# Reading a nanobody interface on a bacterial four-helix bundle

The target is a bacterial four-helix bundle protein, or possibly one domain of it. Its site spans two helices and the adjoining loops, where charged and hydrophobic residues lie side by side.

Target sequence: MLKSYKDLEVYKISYKTALSLHQMTLEFPKHEQYELGSQMRRAATSIPLNIVEGFGRRSSSTDFKNFLRIALGSCNEVMVLLEMIKDLGYLENKVFQELNETYDHLARQIYRLLESWK

Starting nanobody (VHH) sequence: EVQLVESGGGLVQAGGSLRLSCAASGFNVDYFVMGWYRQAPGKQRVVVASIFINGSTYYPDSVKGRFTISRDNAKNTVYLQMNSLKPEDTAVYYCAKEPFVRGAPKHWGQGTQVTVSS

Co-folded model of the target and the binder:
């Protein structure tokens, strides 16, 4: 069924949202672009990269699942960082809610893939 | 360089429909919140539609059910379908790339005039 990592919904979502977060961090105050913004970019990018690396090793269920767990952890890191930048007053509440829901949904999808992989 | 070019405005009878287009260049509409605003004579610009990164939409009560925002990522274009138009919808309509952070949009199109006659 799956011919490429690009067929995975978790990859598509994580890739698109990583690029959106990259753009968002450029709007932060300059010091935060290099501090919380840098951390957010790293965490967001880690998700699709770990999905891709795990997919390439998917003949080993253990390997694929381990990379999916790393991606899942990075989703949680992004959600904490989103909450921090909201609490610091940078984000409108509707923007925060949309992004937080997106990463929560992504985390649930990664978890389902992890649990269903034989 | 960010550019937004609105088109599709004109004179229409009350109860009629118009479809506005916003061709974007210099950025990908898929990665940002995009909005339509309108400005009636002597009034401030107000939002009439927003489309979020995940595809969800927002409309104020004054246009909900009559206006529909959408985007075509392949054409890098945002649309506003306006149905059941009323004379009070007469305004210049602007497309905008919404900031993620608190604040007003910095990038606007030139606007397109919509005039609804009774």
């Amino acid at each position: 069924m799956l011919k490429s990592y690009k067929d995975l919904e978790v990859y598509k979502i994580s890739y698109k949202t990583a690029l959106s977060l990259h753009q968002m961090t450029l709007e932060f105050p300059k010091h935060e672009q290099y501090e919380l913004g840098s951390q957010m970019r790293r965490a967001a990018t880690s998700i699709p990269l770990n999905i891709v690396e795990g997919f390439g090793r998917r003949s080993s269920s253990t390997d694929f699942k381990n990379f999916l767990r790393i991606a899942l952890g990075s989703c949680n890191e992004v959600m904490v960082l989103l909450e921090m930048i909201k609490d610091l007053g940078y984000l409108e509440n509707k923007v925060f809610q949309e992004l937080n829901e997106t990463y929560d949904h992504l985390a649930r999808q990664i978890y389902r893939l992890l649990e269903s992989w034989k | 360089e960010v550019q937004l070019v609105e088109s599709g405005g004109g004179l229409v009878q009350a109860g009629g429909s118009l479809r506005l287009s916003c061709a974007a260049s210099g950025f990908n509409v898929d990665y940002f919140v995009m909005g339509w605003y309108r400005q009636a004579p002597g009034k401030q610009r107000v939002v009439v539609a927003s489309i979020f990164i995940n595809g969800s939409t927002y409309y104020p009560d004054s246009v909900k059910g009559r206006f529909t925002i959408s985007r075509d990522n392949a054409k890098n274009t945002v649309y506003l379908q306006m149905n059941s138009l009323k004379p009070e919808d007469t305004a210049v309509y602007y497309c905008a790339k919404e900031p993620f952070v608190r604040g007003a949009p910095k990038h606007w199109g030139q606007g397109t005039q919509v005039t609804v006659s009774s």

All structures and outcomes here come from computation, with no experiment to confirm them. Residues are numbered sequentially along each chain, not by an antibody scheme.

Initially, the binder's CDR1 loop meets the target helix bearing Lys16 and Gln23, CDR2 reaches target Lys94 and Glu98, and CDR3 stretches from target Glu27 to the loop around Tyr90. Every edit is made in the binder. Each trial builds on and is compared with the reference, the best design so far.

## Trial 1

What happens with Tyr31→His in CDR1 and Ile53→Met, Asn54→Gly and Tyr58→Trp in CDR2?

The design ranks far lower, and the edits are dropped. Position 31 stops packing against target Lys16, while backbone hydrogen bonds from positions 53 and 54 to the target disappear. New contacts with target Leu99, Lys94 and Glu98 apparently fail to compensate, though no single edit can be blamed.

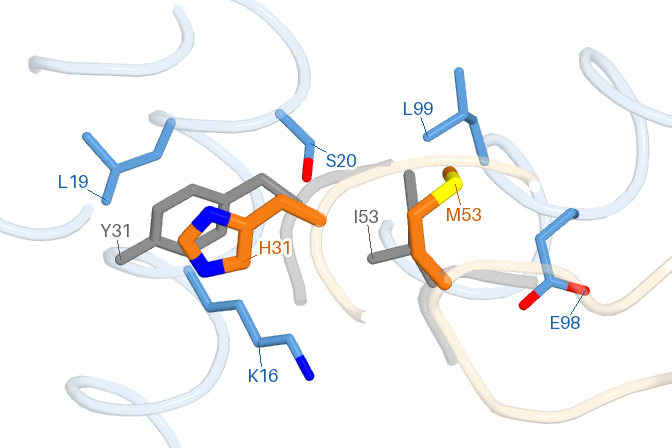
Ile53→Met and Tyr31→His, with old side chains gray, new ones orange, and target residues, including Lys16, Glu98 and Leu99, blue. In every panel, a dashed line is a polar contact in that particular model; the text counts only contacts that most of the models share.

## Trial 2

How does Pro99→Glu in CDR3 fare?

It is computed to be strongly unfavorable and is discarded. Proline only grazes target Glu27, yet the variant cannot be placed reliably on the target. Proline may hold the loop in shape, or the new negative charge may repel Glu27.

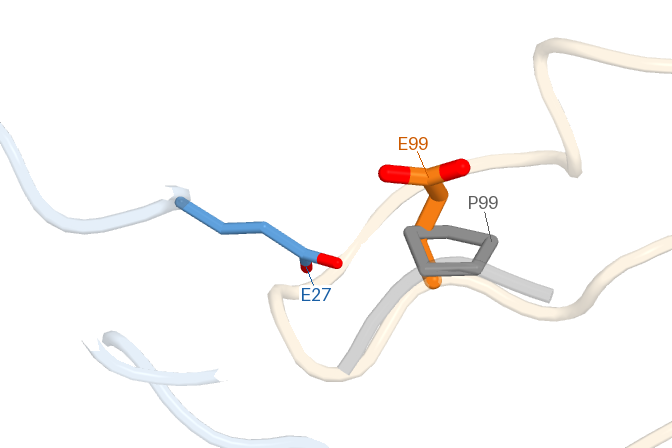
Pro99→Glu beside target Glu27.

## Trial 3

What does lengthening a CDR1 side chain with Asp30→Glu do?

The ranking hardly moves, so the reference stands. Glutamate still packs against target Lys16 but loses aspartate's salt bridge to it, suggesting that this charge pair contributes little.

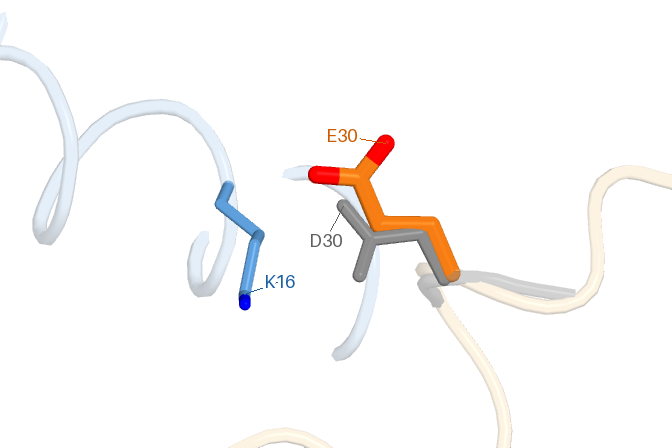
Asp30→Glu beside target Lys16.

## Trial 4

What follows from Asn54→Asp in CDR2 with Phe100→Arg and Arg102→Asn in CDR3?

The set is predicted to impair binding severely and is dropped. In the reference, Asn54 contacts target Glu98, Phe100 covers target Met24 and its neighbors, and Arg102 hydrogen-bonds to the target's loop backbone. The variant has no dependable modelled position. Putting a charge against Met24 is one possible cause, but the edits cannot be separated.

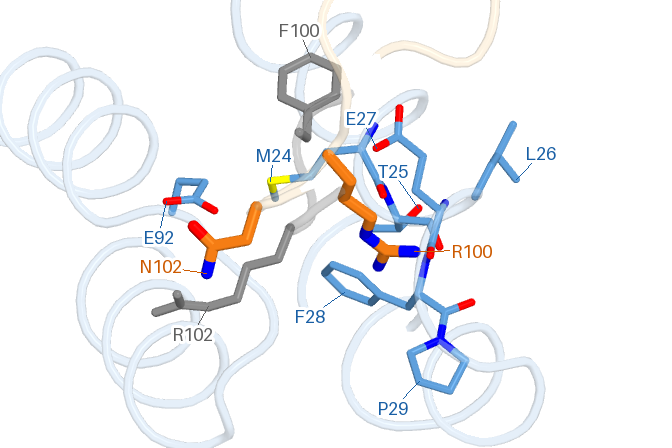
Phe100→Arg and Arg102→Asn, overlaid on the reference pose, near target Met24, Glu27, Phe28 and Glu92.

## Trial 5

Does shifting a side-chain branch with Ile53→Leu in CDR2 matter?

The design ranks lower, and isoleucine stays. Leucine keeps the backbone hydrogen bond to target Lys16 and rests against target Ser20, but loses the bond to target Glu98. Moving the branch outward may seat the loop less well.

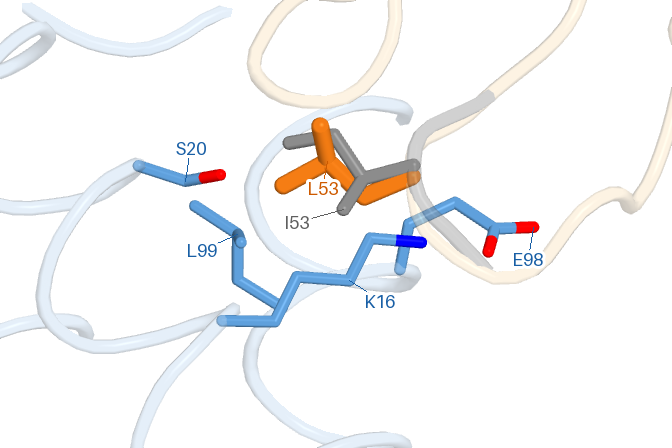
Ile53→Leu among target Lys16, Ser20, Glu98 and Leu99.

## Trial 6

How does Ile53→Thr compare?

It is predicted to improve binding and enters the reference. Threonine retains the backbone hydrogen bond to target Lys16 and reaches target Glu98 with its hydroxyl instead of its backbone. Binder Phe52 and Tyr58 gain packing against target Val95 and Lys94, respectively. The smaller side chain may let CDR2 settle closer, so the hydroxyl need not be the cause.

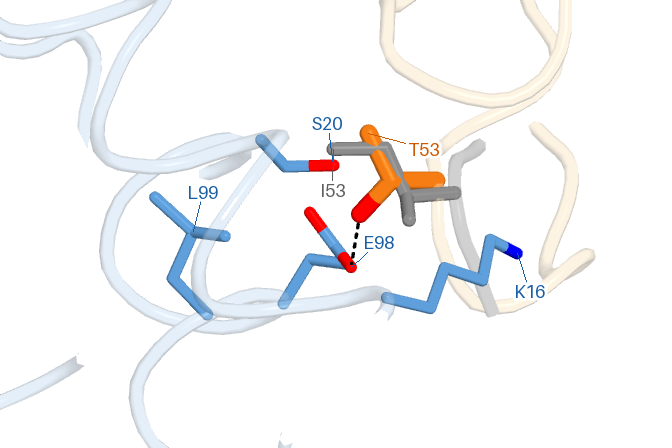
Ile53→Thr among target Lys16, Ser20, Glu98 and Leu99.

## Trial 7

What comes of Tyr31→Ser in CDR1 with Asn54→Arg and Tyr58→Asp in CDR2?

The combination is computed to be unfavorable and is set aside. Arg54 adds packing on target Glu101 and Thr102, but Ser31 gives up the ring's contacts with target Lys16 and Leu19, and Asp58 leaves target Lys94. Binder Asp30 and Thr53 also lose contacts with Lys16, so loosening there may outweigh the gain.

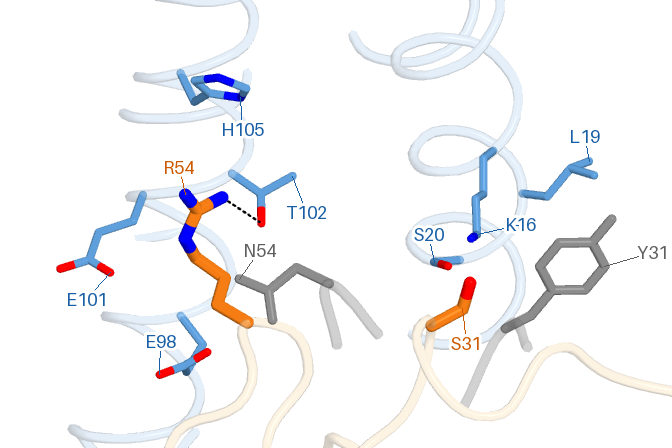
Asn54→Arg and Tyr31→Ser near target Lys16, Leu19, Glu98, Glu101 and Thr102.

## Trial 8

How do Tyr31→Gln, Phe32→Asn, Thr53→Trp and Val101→Leu, spread across the three CDRs, fare together?

They are computed to be roughly neutral and are not kept. In CDR1, Gln31 loses packing on target Lys16 and Asn32 only brushes target Gln23. Trp53 trades hydrogen bonds for packing that includes target Val95 and Leu99, while Leu101 adds target Met24 and Leu91. Hydrophobic gains may offset the losses.

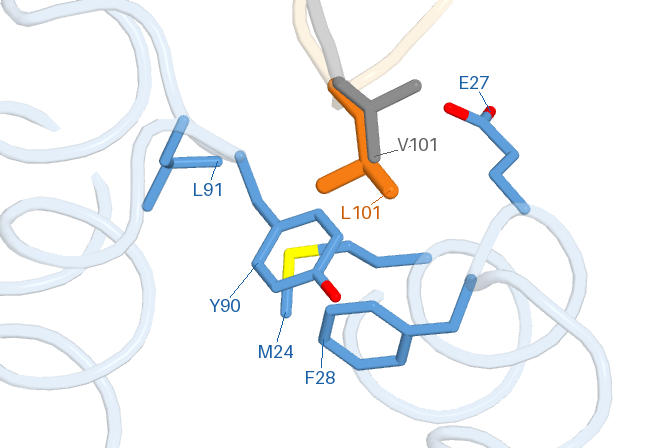
Val101→Leu near target Met24, Glu27, Phe28, Tyr90 and Leu91.

## Trial 9

What is the effect of Tyr31→Gln, Tyr58→Trp and Val101→Arg, one in each CDR?

The variant ranks far lower, leaving the reference unchanged. Its placement is too uncertain to assign contacts. Binder Val101 had rested against target Glu27, Phe28 and Tyr90, a largely aromatic patch that may accommodate arginine poorly, although the other edits could contribute.

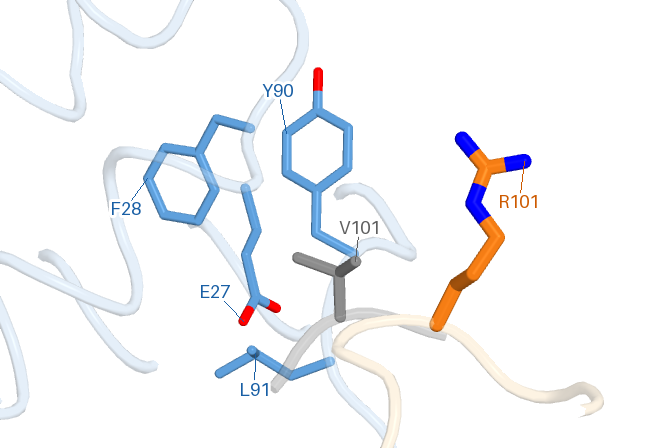
Val101→Arg, overlaid on the reference pose, near target Glu27, Phe28, Tyr90 and Leu91.

## Trial 10

What happens when Phe52→Trp in CDR2 joins Val101→Ile and Arg102→Ser in CDR3?

These edits are predicted to impair binding greatly and are discarded. Trp52 exchanges target Lys94 for Leu99, and Ile101 keeps valine's contacts. Ser102 still touches target Glu92 but loses the salt bridge to it and the hydrogen bonds to target Gly89, Tyr90 and Leu91. Serine may be too short to lie along this loop, though its effect is not isolated.

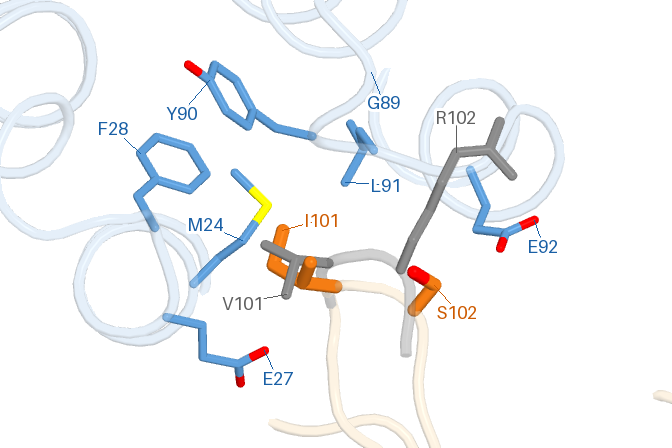
Val101→Ile and Arg102→Ser near target Glu27, Phe28 and Gly89 through Glu92.

## Trial 11

Where do Phe32→Tyr in CDR1 and Thr53→His and Asn54→Lys in CDR2 leave the design?

It ranks far lower and is dropped. Tyr32 hydrogen-bonds to target Gln23, His53 to target Thr102, and Lys54 forms salt bridges with target Glu98 and Glu101. The earlier hydrogen bonds from positions 53 and 54 to Glu98 are gone, but the contacts do not readily explain so large a fall.

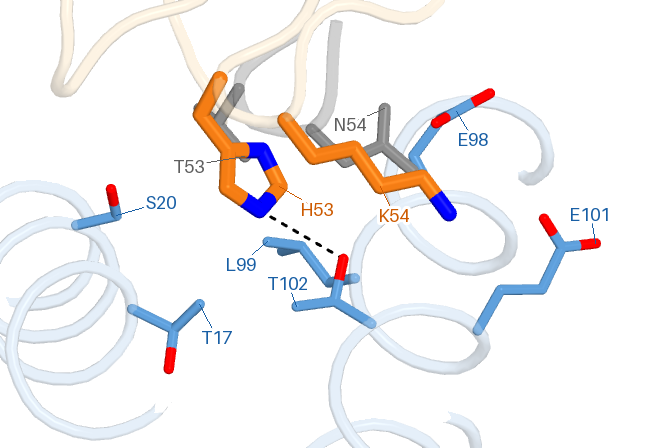
Thr53→His and Asn54→Lys near target Glu98, Leu99, Glu101 and Thr102.

## Trial 12

What does Arg102→Lys in CDR3 do alone?

Predicted binding is essentially unchanged, and arginine stays. Lysine gives up the side-chain hydrogen bonds to target Gly89 and Leu91 and the salt bridge with target Glu92. It still packs along that loop and pairs backbone to backbone with target Tyr90, which may be enough.

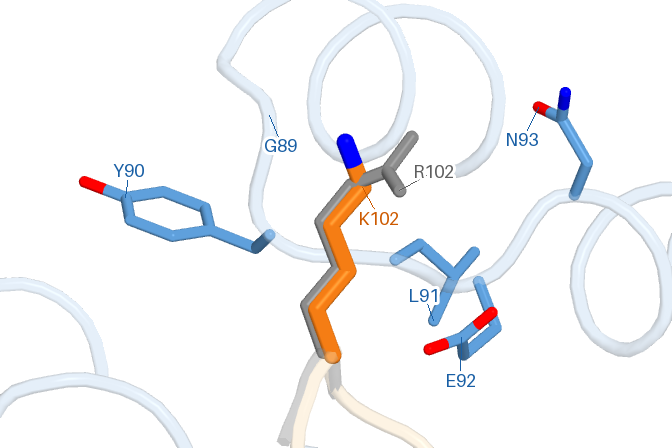
Arg102→Lys beside target Gly89 through Asn93.

## Trial 13

What results from Asp30→Asn and Phe32→His in CDR1 with Val101→Ile and Arg102→Lys in CDR3?

The set is computed to be favorable and is carried forward. Asn30 replaces the salt bridge to target Lys16 with a hydrogen bond, His32 and Ile101 keep their predecessors' contacts, and Lys102 preserves the backbone bond with target Tyr90. Binder Thr53 gains packing on target Ser20. These modest shifts single out no edit as the cause.

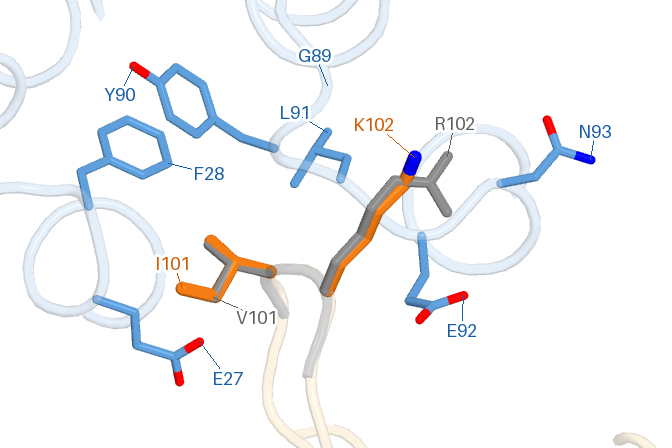
Arg102→Lys and Val101→Ile near target Glu27, Phe28 and Gly89 through Asn93.

## Trial 14

How do Val33→Ile in CDR1, Phe52→Tyr in CDR2 and Pro105→Glu in CDR3 fare?

The design ranks higher and becomes the reference. Ile33 packs against target Val95, which valine scarcely reached, while Tyr52 keeps target Glu98 but leaves Lys94 and Val95. Position 105 makes no lasting target contact before or after. CDR3 gains packing on target Met24, Glu27 and Tyr90 and loses some on Gln23 and Gly89. Better hydrophobic fit is a plausible reason, but credit belongs to the set.

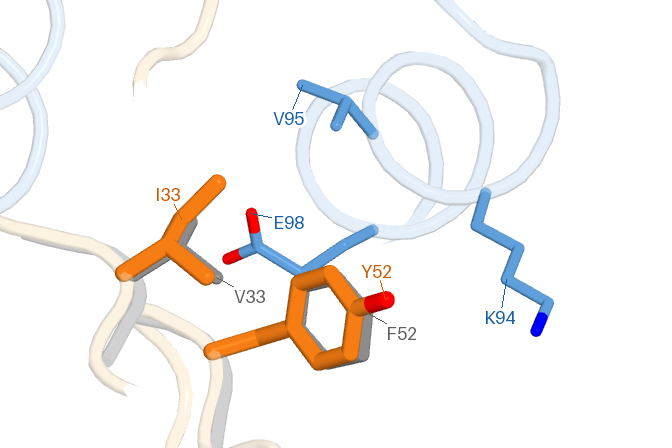
Phe52→Tyr and Val33→Ile near target Lys94, Val95 and Glu98.

## Trial 15

What follows from Thr53→Gly and Tyr58→Phe in CDR2 with Glu98→Met and Phe100→Leu in the binder's CDR3?

Together they are computed to be highly unfavorable, and none is kept. Gly53 loses packing on target Ser20, and Leu100 on target Glu27. Binder positions 58 and 98 had only glancing contacts. Binder Tyr31 also loses its hydrogen bond to Ser20, and Ile33 its packing on target Val95, suggesting that the disturbance spreads into CDR1.

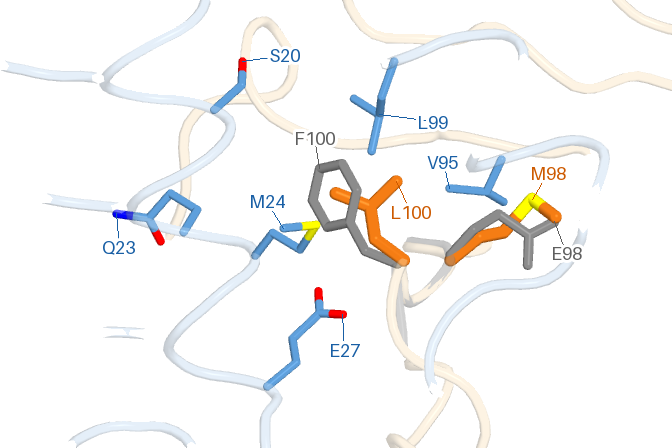
Phe100→Leu and Glu98→Met near target Gln23, Met24, Glu27 and Val95.

## Trial 16

What does replacing a hydroxyl with a methyl through Thr53→Val in CDR2 do?

The design ranks about level, so threonine stays. Valine keeps the backbone hydrogen bond to target Lys16 and the packing on target Ser20, and also rests against Lys16. In this reference threonine no longer hydrogen-bonds to target Glu98, so shape probably matters more than polarity.

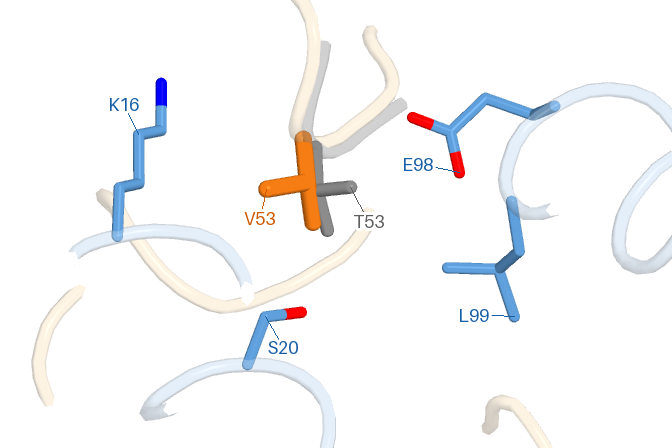
Thr53→Val among target Lys16, Ser20, Glu98 and Leu99.

## The final design and what the target wants

The best design comes from trial 14 and ranks far higher than the start, with a confidently predicted interface. It carries Asp30→Asn, Phe32→His, Val33→Ile, Phe52→Tyr, Ile53→Thr, Val101→Ile, Arg102→Lys and Pro105→Glu.

Final sequence: EVQLVESGGGLVQAGGSLRLSCAASGFNVNYHIMGWYRQAPGKQRVVVASIYTNGSTYYPDSVKGRFTISRDNAKNTVYLQMNSLKPEDTAVYYCAKEPFIKGAEKHWGQGTQVTVSS

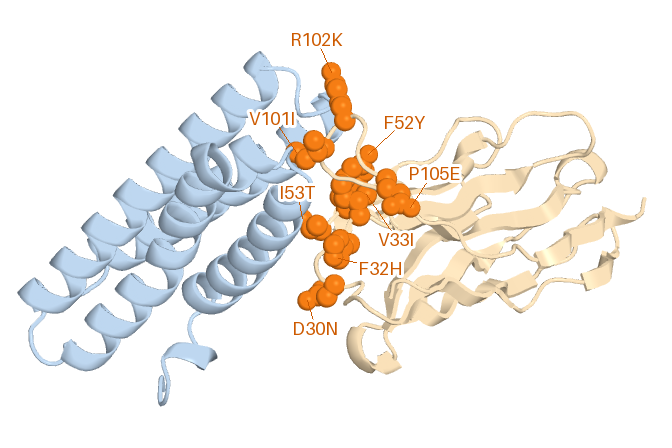
The final complex, with the target pale blue, the binder pale orange, and side chains that differ from the start as orange spheres.

In CDR3, the predictions favor Pro99, an aromatic Phe100 over target Met24 and Val95, and an aliphatic residue at 101 against target Phe28 and Tyr90. The backbones of binder 100 and 101 both hydrogen-bond to target Glu27. At binder 102, either arginine or lysine suits the target loop around Tyr90.

In CDR1 and CDR2, they favor Tyr31 against target Lys16 and Leu19, and a small branched threonine or valine at 53 beside target Ser20, although tryptophan is tolerated there in one combination. Binder 30 appears not to need a salt bridge. His32, Ile33 and Tyr52 complete the interface against target Gln23, Val95 and Glu98, respectively.

The clearest things to avoid are glutamate at binder 99 and leucine at 53, each computed to be unfavorable alone. Arginine at 100 or 101, a short side chain at 102 and replacements of Asn54 appear only in lower-ranking combinations, so the predictions count against them with less certainty.